The target is a helix-turn-helix domain-containing protein from Actinomycetes: MSGPTAGWRPDPLLTIDDVAAWLGKPKNTLYAWHSRGKGPRAIRVGNTLRYRRSEVDAWLDSHTDPER

The starting binder is a nanobody, numbered sequentially along its chain: QVQLVESGGGSVQAGGSLRLSCAASGSISDLGLIGWYRQAPGKQRELVAAILKSGIILYADFVKGRFTISRDNAKNTVYLQMNSLKPEDTAVYYCKATPLSSDDYSSAYPYWGQGTQVTVSS

Predicted complex (target, then binder):
Amino acid sequence: MSGPTAGWRPDPLLTIDDVAAWLGKPKNTLYAWHSRGKGPRAIRVGNTLRYRRSEVDAWLDSHTDPER
Amino acid sequence: QVQLVESGGGSVQAGGSLRLSCAASGSISDLGLIGWYRQAPGKQRELVAAILKSGIILYADFVKGRFTISRDNAKNTVYLQMNSLKPEDTAVYYCKATPLSSDDYSSAYPYWGQGTQVTVSS
Repeated sequence: MSGPTAGWRPDPLLTIDDVAAWLGKPKNTLYAWHSRGKGPRAIRVGNTLRYRRSEVDAWLDSHTDPER
Repeated sequence: QVQLVESGGGSVQAGGSLRLSCAASGSISDLGLIGWYRQAPGKQRELVAAILKSGIILYADFVKGRFTISRDNAKNTVYLQMNSLKPEDTAVYYCKATPLSSDDYSSAYPYWGQGTQVTVSS
């Protein structure tokens, strides 16, 4: 059997619901951060945002207490 | 209202394994997040592993393939299989469940279990 393939999906694309639940923030806060160039880097897809897991991790590692 | 009951903690030698269980009072397939956090003395609570509503699984970098999160929706139970345990894994492990938010302007309130102690001896 080849080596493990589970967990090799290194950078899944998260929904705004995923990120809101993960960060404990309202979706409106995530939208506001995006419009101001703050928060995890996001990709606008229609009327919503998608986030690469790696971008959310990078944001958490650098600054996790956004401007109030 | 979600109630969470953890079990499976205990003491083990470095290199050993433990399997944590978290039984939820309701369906876990509709939550925004269900997973495990840990808190060592003097440290902040930190993510270990979680399953998001989309089905995507998050692992903290320190896990490095040693832990596996899984769920059994029929039993409303989430598991954390912990292998190759190290002394630095010593902490209280908490189950967390976060409902989906009802609108864009409110945060969903997370529910926490009481915690189960994991102690890894060198």

All structures and changes in binding described here are a computer model's predictions, not measurements.

What happens when T98V and D104P are made together in the binder's CDR3?

Prediction: The candidate is expected to be a stronger binder and becomes the reference. V98 rests against target A21 as threonine did, with a methyl replacing the hydroxyl. P104 keeps the backbone hydrogen bonds with target K27 and N28 but gives up aspartate's packing and salt bridge with K27. Elsewhere, binder D61 gains a salt bridge with target R9, and binder S107 meets target K25. Valine may suit the nonpolar A21 and proline may steady the loop, but neither can be credited alone.

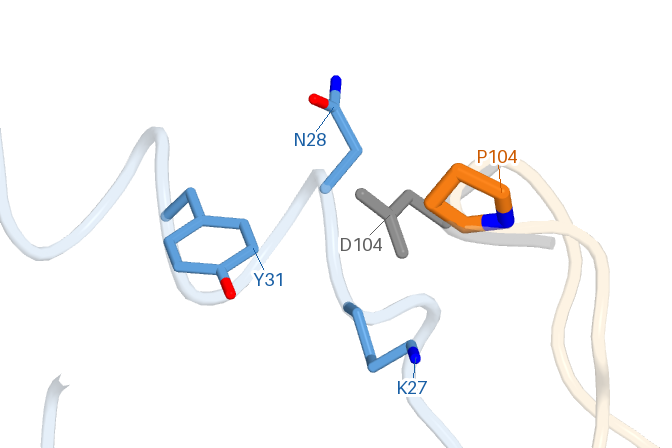
D104P beside target K27, N28 and Y31, with the old side chain in gray, the new one in orange and target residues in blue. Here and below, any dashes link polar atoms that lie close in one sampled model; some don't hold up in repeat predictions, and the text doesn't count them.

How does P104N, at that same CDR3 position, compare with the reference?

Prediction: Predicted affinity is essentially unchanged, and proline stays. Asparagine preserves the backbone hydrogen bonds with target K27 and N28, and adds packing and a further hydrogen bond to K27. Since these extras bring no advantage, the backbone pairing probably matters more here than the side chain.

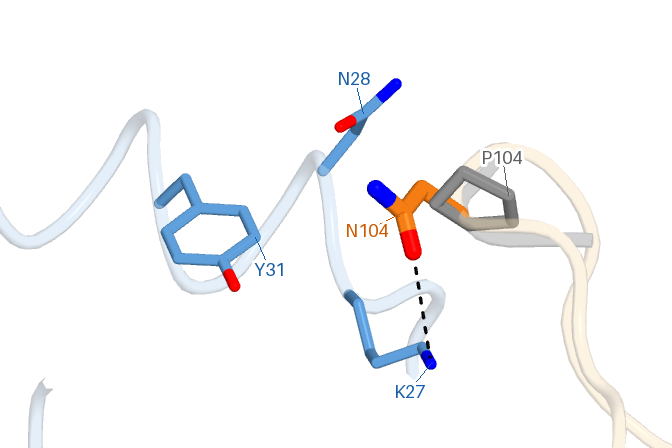
P104N with target K27, N28 and Y31.

What does I56D do in the binder's CDR2?

Prediction: Predicted affinity falls sharply. Isoleucine lies against target P12 and L14, whereas with aspartate the model cannot place the binder reliably. A likely reason is that this greasy patch offers a carboxylate nothing in return for the water it must shed.

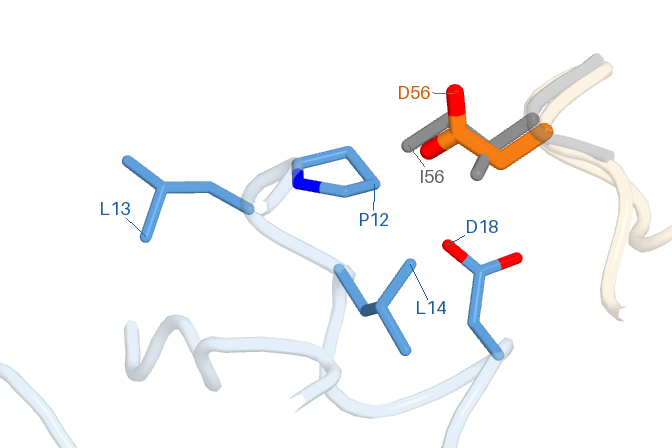
I56D with target P12, L13, L14 and D18.

How does the binder fare with L52H, also in CDR2?

Prediction: It is expected to be a much weaker binder. Leucine fits against target L14 and D18, and the histidine candidate has no dependable docked arrangement. Although histidine could in principle hydrogen-bond to an aspartate, its flat, polar ring seems a poor replacement for an aliphatic side chain next to L14.

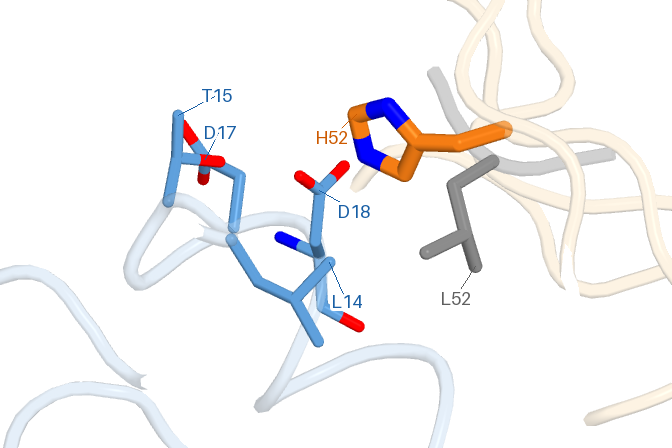
L52H, overlaid on the reference's pose, with target L14, T15, D17 and D18.

What is the effect of S101R in the binder's CDR3?

Prediction: The candidate ranks about level with the reference, which is retained. Serine has no consistent contact with the target, and arginine only grazes target D17 and K27. It forms no salt bridge with D17, perhaps because a long, flexible side chain at the rim can just as easily remain in water.

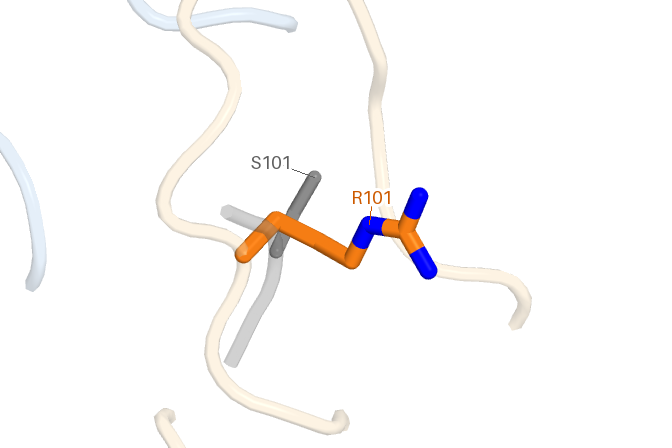
S101R, with no target residue near enough to be drawn.

Does S106L, further along CDR3, change the picture?

Prediction: There is no appreciable predicted gain or loss, so serine is kept. Both serine and leucine merely brush target P26. A larger hydrophobic group generally helps when it is buried, and this one apparently finds little surface to cover.

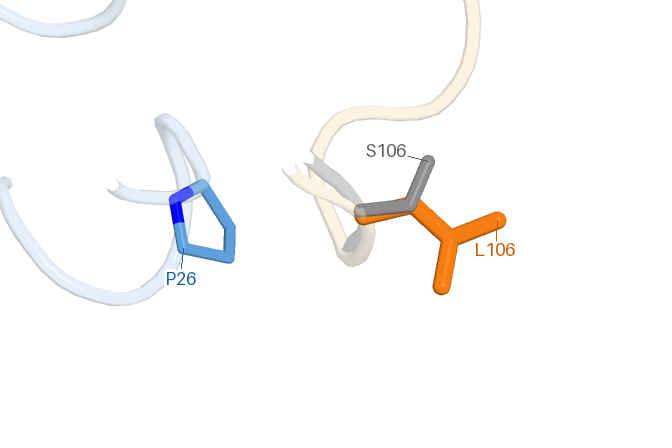
S106L with target P26.

What follows from L33K in the binder's CDR1?

Prediction: The result is a large predicted loss. Leucine sits against target A21, next to W22, but with lysine the model finds no convincing binding mode. The substitution probably forces a charged amine into a nonpolar contact with no acidic partner to compensate.

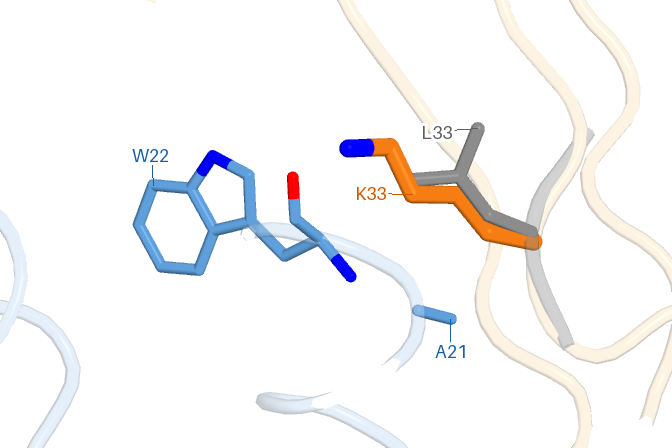
L33K, overlaid on the reference's pose, with target A21 and W22.

Where does L58Y, in the binder's CDR2, rank?

Prediction: It ranks far lower than the reference. Leucine nestles against target W22 and R53. Tyrosine keeps both contacts and also reaches target D57, to which it makes a hydrogen bond. The contacts alone therefore do not explain the result. The bulkier ring may fit the site less comfortably, and an added hydrogen bond is evidently no guarantee of a better prediction.

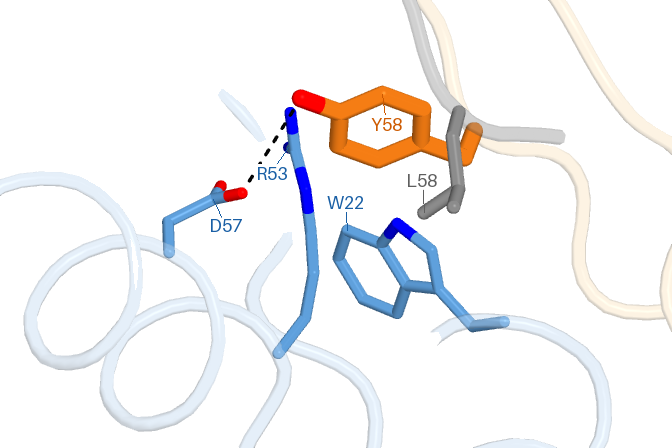
L58Y with target W22, R53 and D57.

What does S54T do in the binder's CDR2?

Prediction: The candidate comes out behind in the prediction. Serine hydrogen-bonds to target D18 through both its backbone and its side chain. Threonine keeps the side-chain bond and presses against D18, but the backbone bond disappears. Binder P104 also picks up contact with target K27. The extra methyl may disturb the close geometry that lets serine hold the carboxylate in both ways.

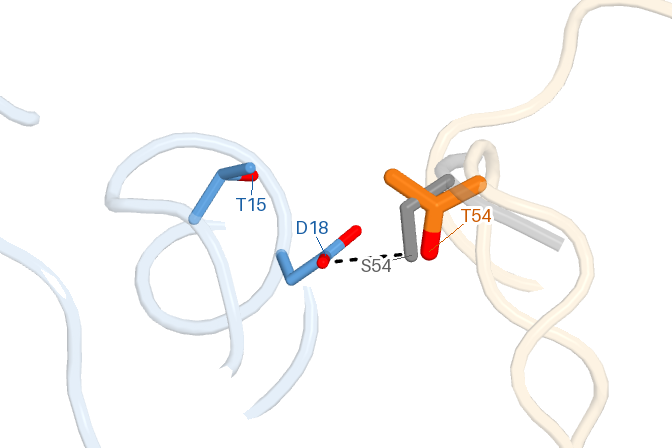
S54T with target T15 and D18.

How do L58R in CDR2 and S107D in CDR3 perform together?

Prediction: Predicted affinity drops steeply. In the reference, binder L58 lies against target W22 and R53, and binder S107 against target K25 and P26. With both replaced, the binder's placement becomes uncertain. Arginine could be repelled by target R53, and aspartate could be costly to bury even near a lysine. L58Y suggests that position 58 is sensitive, but the loss here cannot be assigned to either substitution.

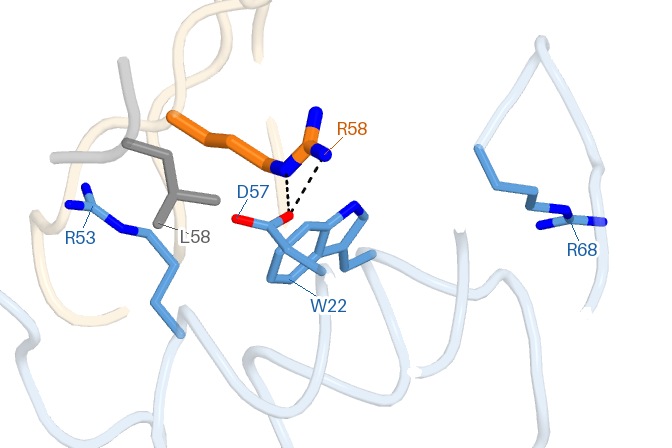
L58R with target W22, R53, D57 and R68.

What about S106V in the binder's CDR3?

Prediction: Predicted affinity holds roughly steady, and the reference stands. Valine, like serine, makes only glancing contact with target P26, while binder P104 gains contact with target K27. A branched side chain seems to find no more to grip here than leucine did.

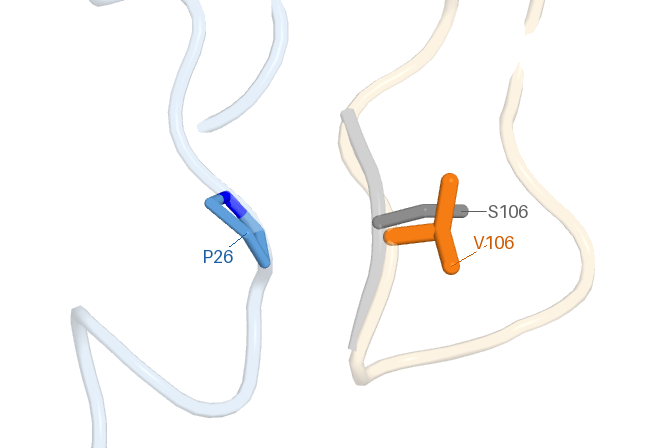
S106V with target P26.

How does S54A in the binder's CDR2 compare?

Prediction: This candidate falls far behind in the prediction. Serine's hydrogen bonds to target D18 give way to a complex the model cannot settle on. Alanine lacks the hydroxyl, which threonine retained with a smaller predicted loss. Taken together, the two substitutions suggest that the hydroxyl is important and that serine presents it best.

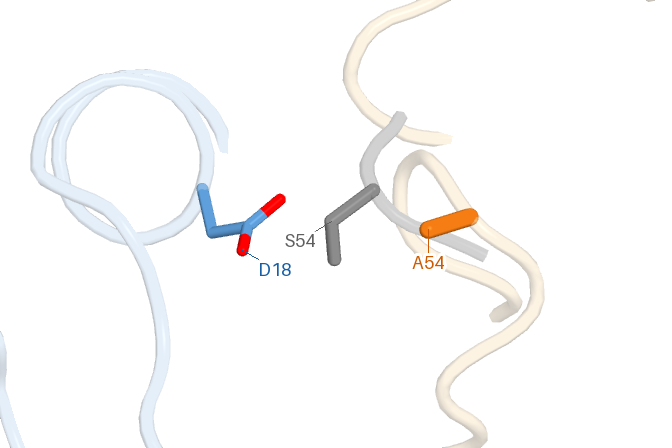
S54A with target D18.

What happens with A108P in the binder's CDR3?

Prediction: Predicted affinity rises, and the substitution joins the reference. Alanine has no lasting contact with the target, whereas proline fits against target A20, A21, G24 and K25, where a helix ends and turns into a loop. Binder S107 loses its contact with K25. The ring plausibly fills a shallow hollow there, and it may also limit the flexibility of CDR3.

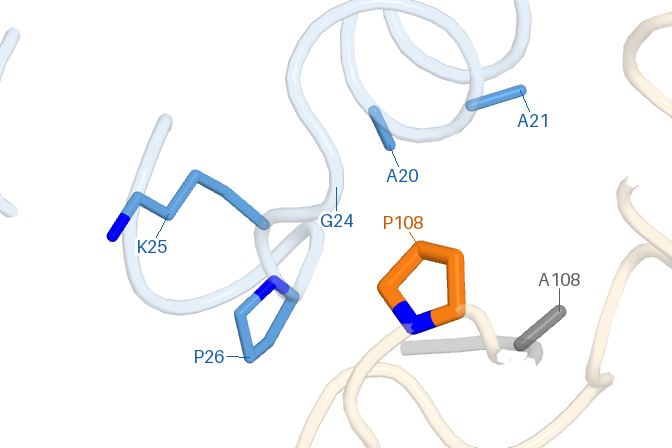
A108P with target A20, A21, G24, K25 and P26.

What is the effect of P99Q near the start of the binder's CDR3?

Prediction: The candidate ranks higher and becomes the reference. Neither proline nor glutamine touches the target consistently, so the effect appears indirect. Binder K53 gains packing and a salt bridge with target D17, and binder L100 gains contact with target A21, while binder P108 loses its own contact with A21. Removing proline's backbone constraint may let CDR3 and the neighboring loops settle differently.

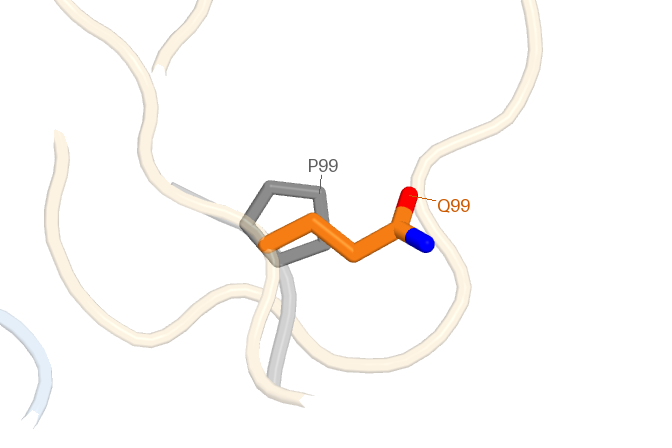
P99Q, with no target residue within drawing range.

How does S106M in the binder's CDR3 fare?

Prediction: It comes out about even in the prediction and is not carried forward. Methionine skims target P26 just as serine does. With leucine and valine giving the same answer, this position most likely faces mainly solvent.

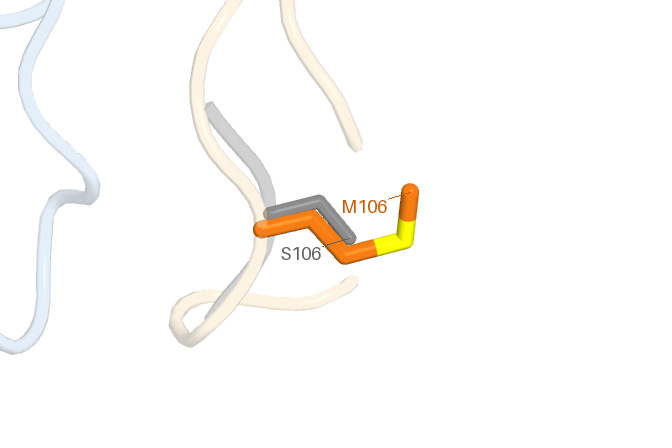
S106M, with no target residue close enough to appear.

What does L100V do in the binder's CDR3?

Prediction: The candidate is expected to be a weaker binder, so leucine stays. Leucine spans target D17 and A21, but the shorter valine reaches only A21. Binder K53 also loses its packing and salt bridge with D17 and its backbone hydrogen bond to target D18. New contacts from binder P104 to target K27, and from binder P108 to target A21 and P26, do not appear to compensate. Leucine's reach may help hold the arrangement around D17 together.

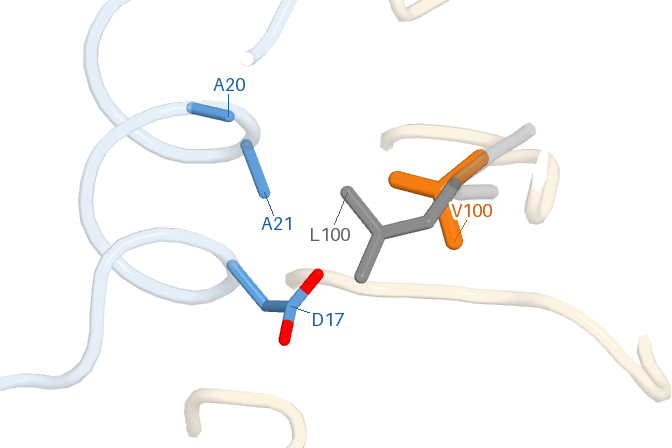
L100V with target D17, A20 and A21.

The best design overall carries T98V, P99Q, D104P and A108P. It has a confidently modelled interface and is expected to be a far stronger binder than the starting nanobody.

Its sequence is: QVQLVESGGGSVQAGGSLRLSCAASGSISDLGLIGWYRQAPGKQRELVAAILKSGIILYADFVKGRFTISRDNAKNTVYLQMNSLKPEDTAVYYCKAVQLSSDPYSSPYPYWGQGTQVTVSS

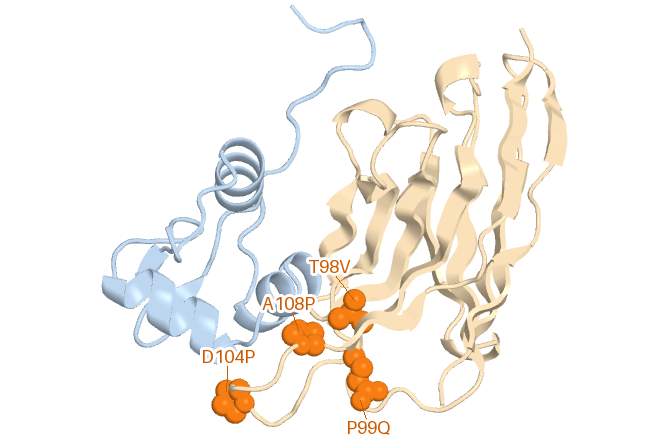
The final complex, with the target in pale blue, the binder in pale orange and the side chains that differ from the start as orange spheres.

For this target, the predictions favor a binder that covers the nonpolar surface with well-fitted aliphatic side chains. Binder L33 lies against target A21 and W22, binder L52 and I56 share target L14, and binder L58 meets target W22 and R53. In CDR3, V98 and L100 cover target A21, with leucine long enough to reach target D17 too, and P108 suits the turn around target A20, G24 and K25.

The favored polar contacts are precisely placed. Binder S54 needs a small hydroxyl-bearing side chain for target D18, and binder K53 supplies a positive charge for target D17. Binder position 104 pairs through its backbone with target K27 and N28, accepting proline or asparagine. The model also shows binder D61 paired with target R9 and the backbone of binder Y59 bonded to target R53, though neither was varied. At binder position 99, glutamine is preferred to proline, apparently for its effect on loop shape.

The predictions argue against lysine at binder position 33, aspartate at 56, histidine at 52 and tyrosine at 58, and against combining arginine at 58 with aspartate at 107. They also discourage adding a methyl to S54, removing its hydroxyl or shortening L100. Larger side chains at the peripheral binder positions 101 and 106 are tolerated but bring no predicted gain.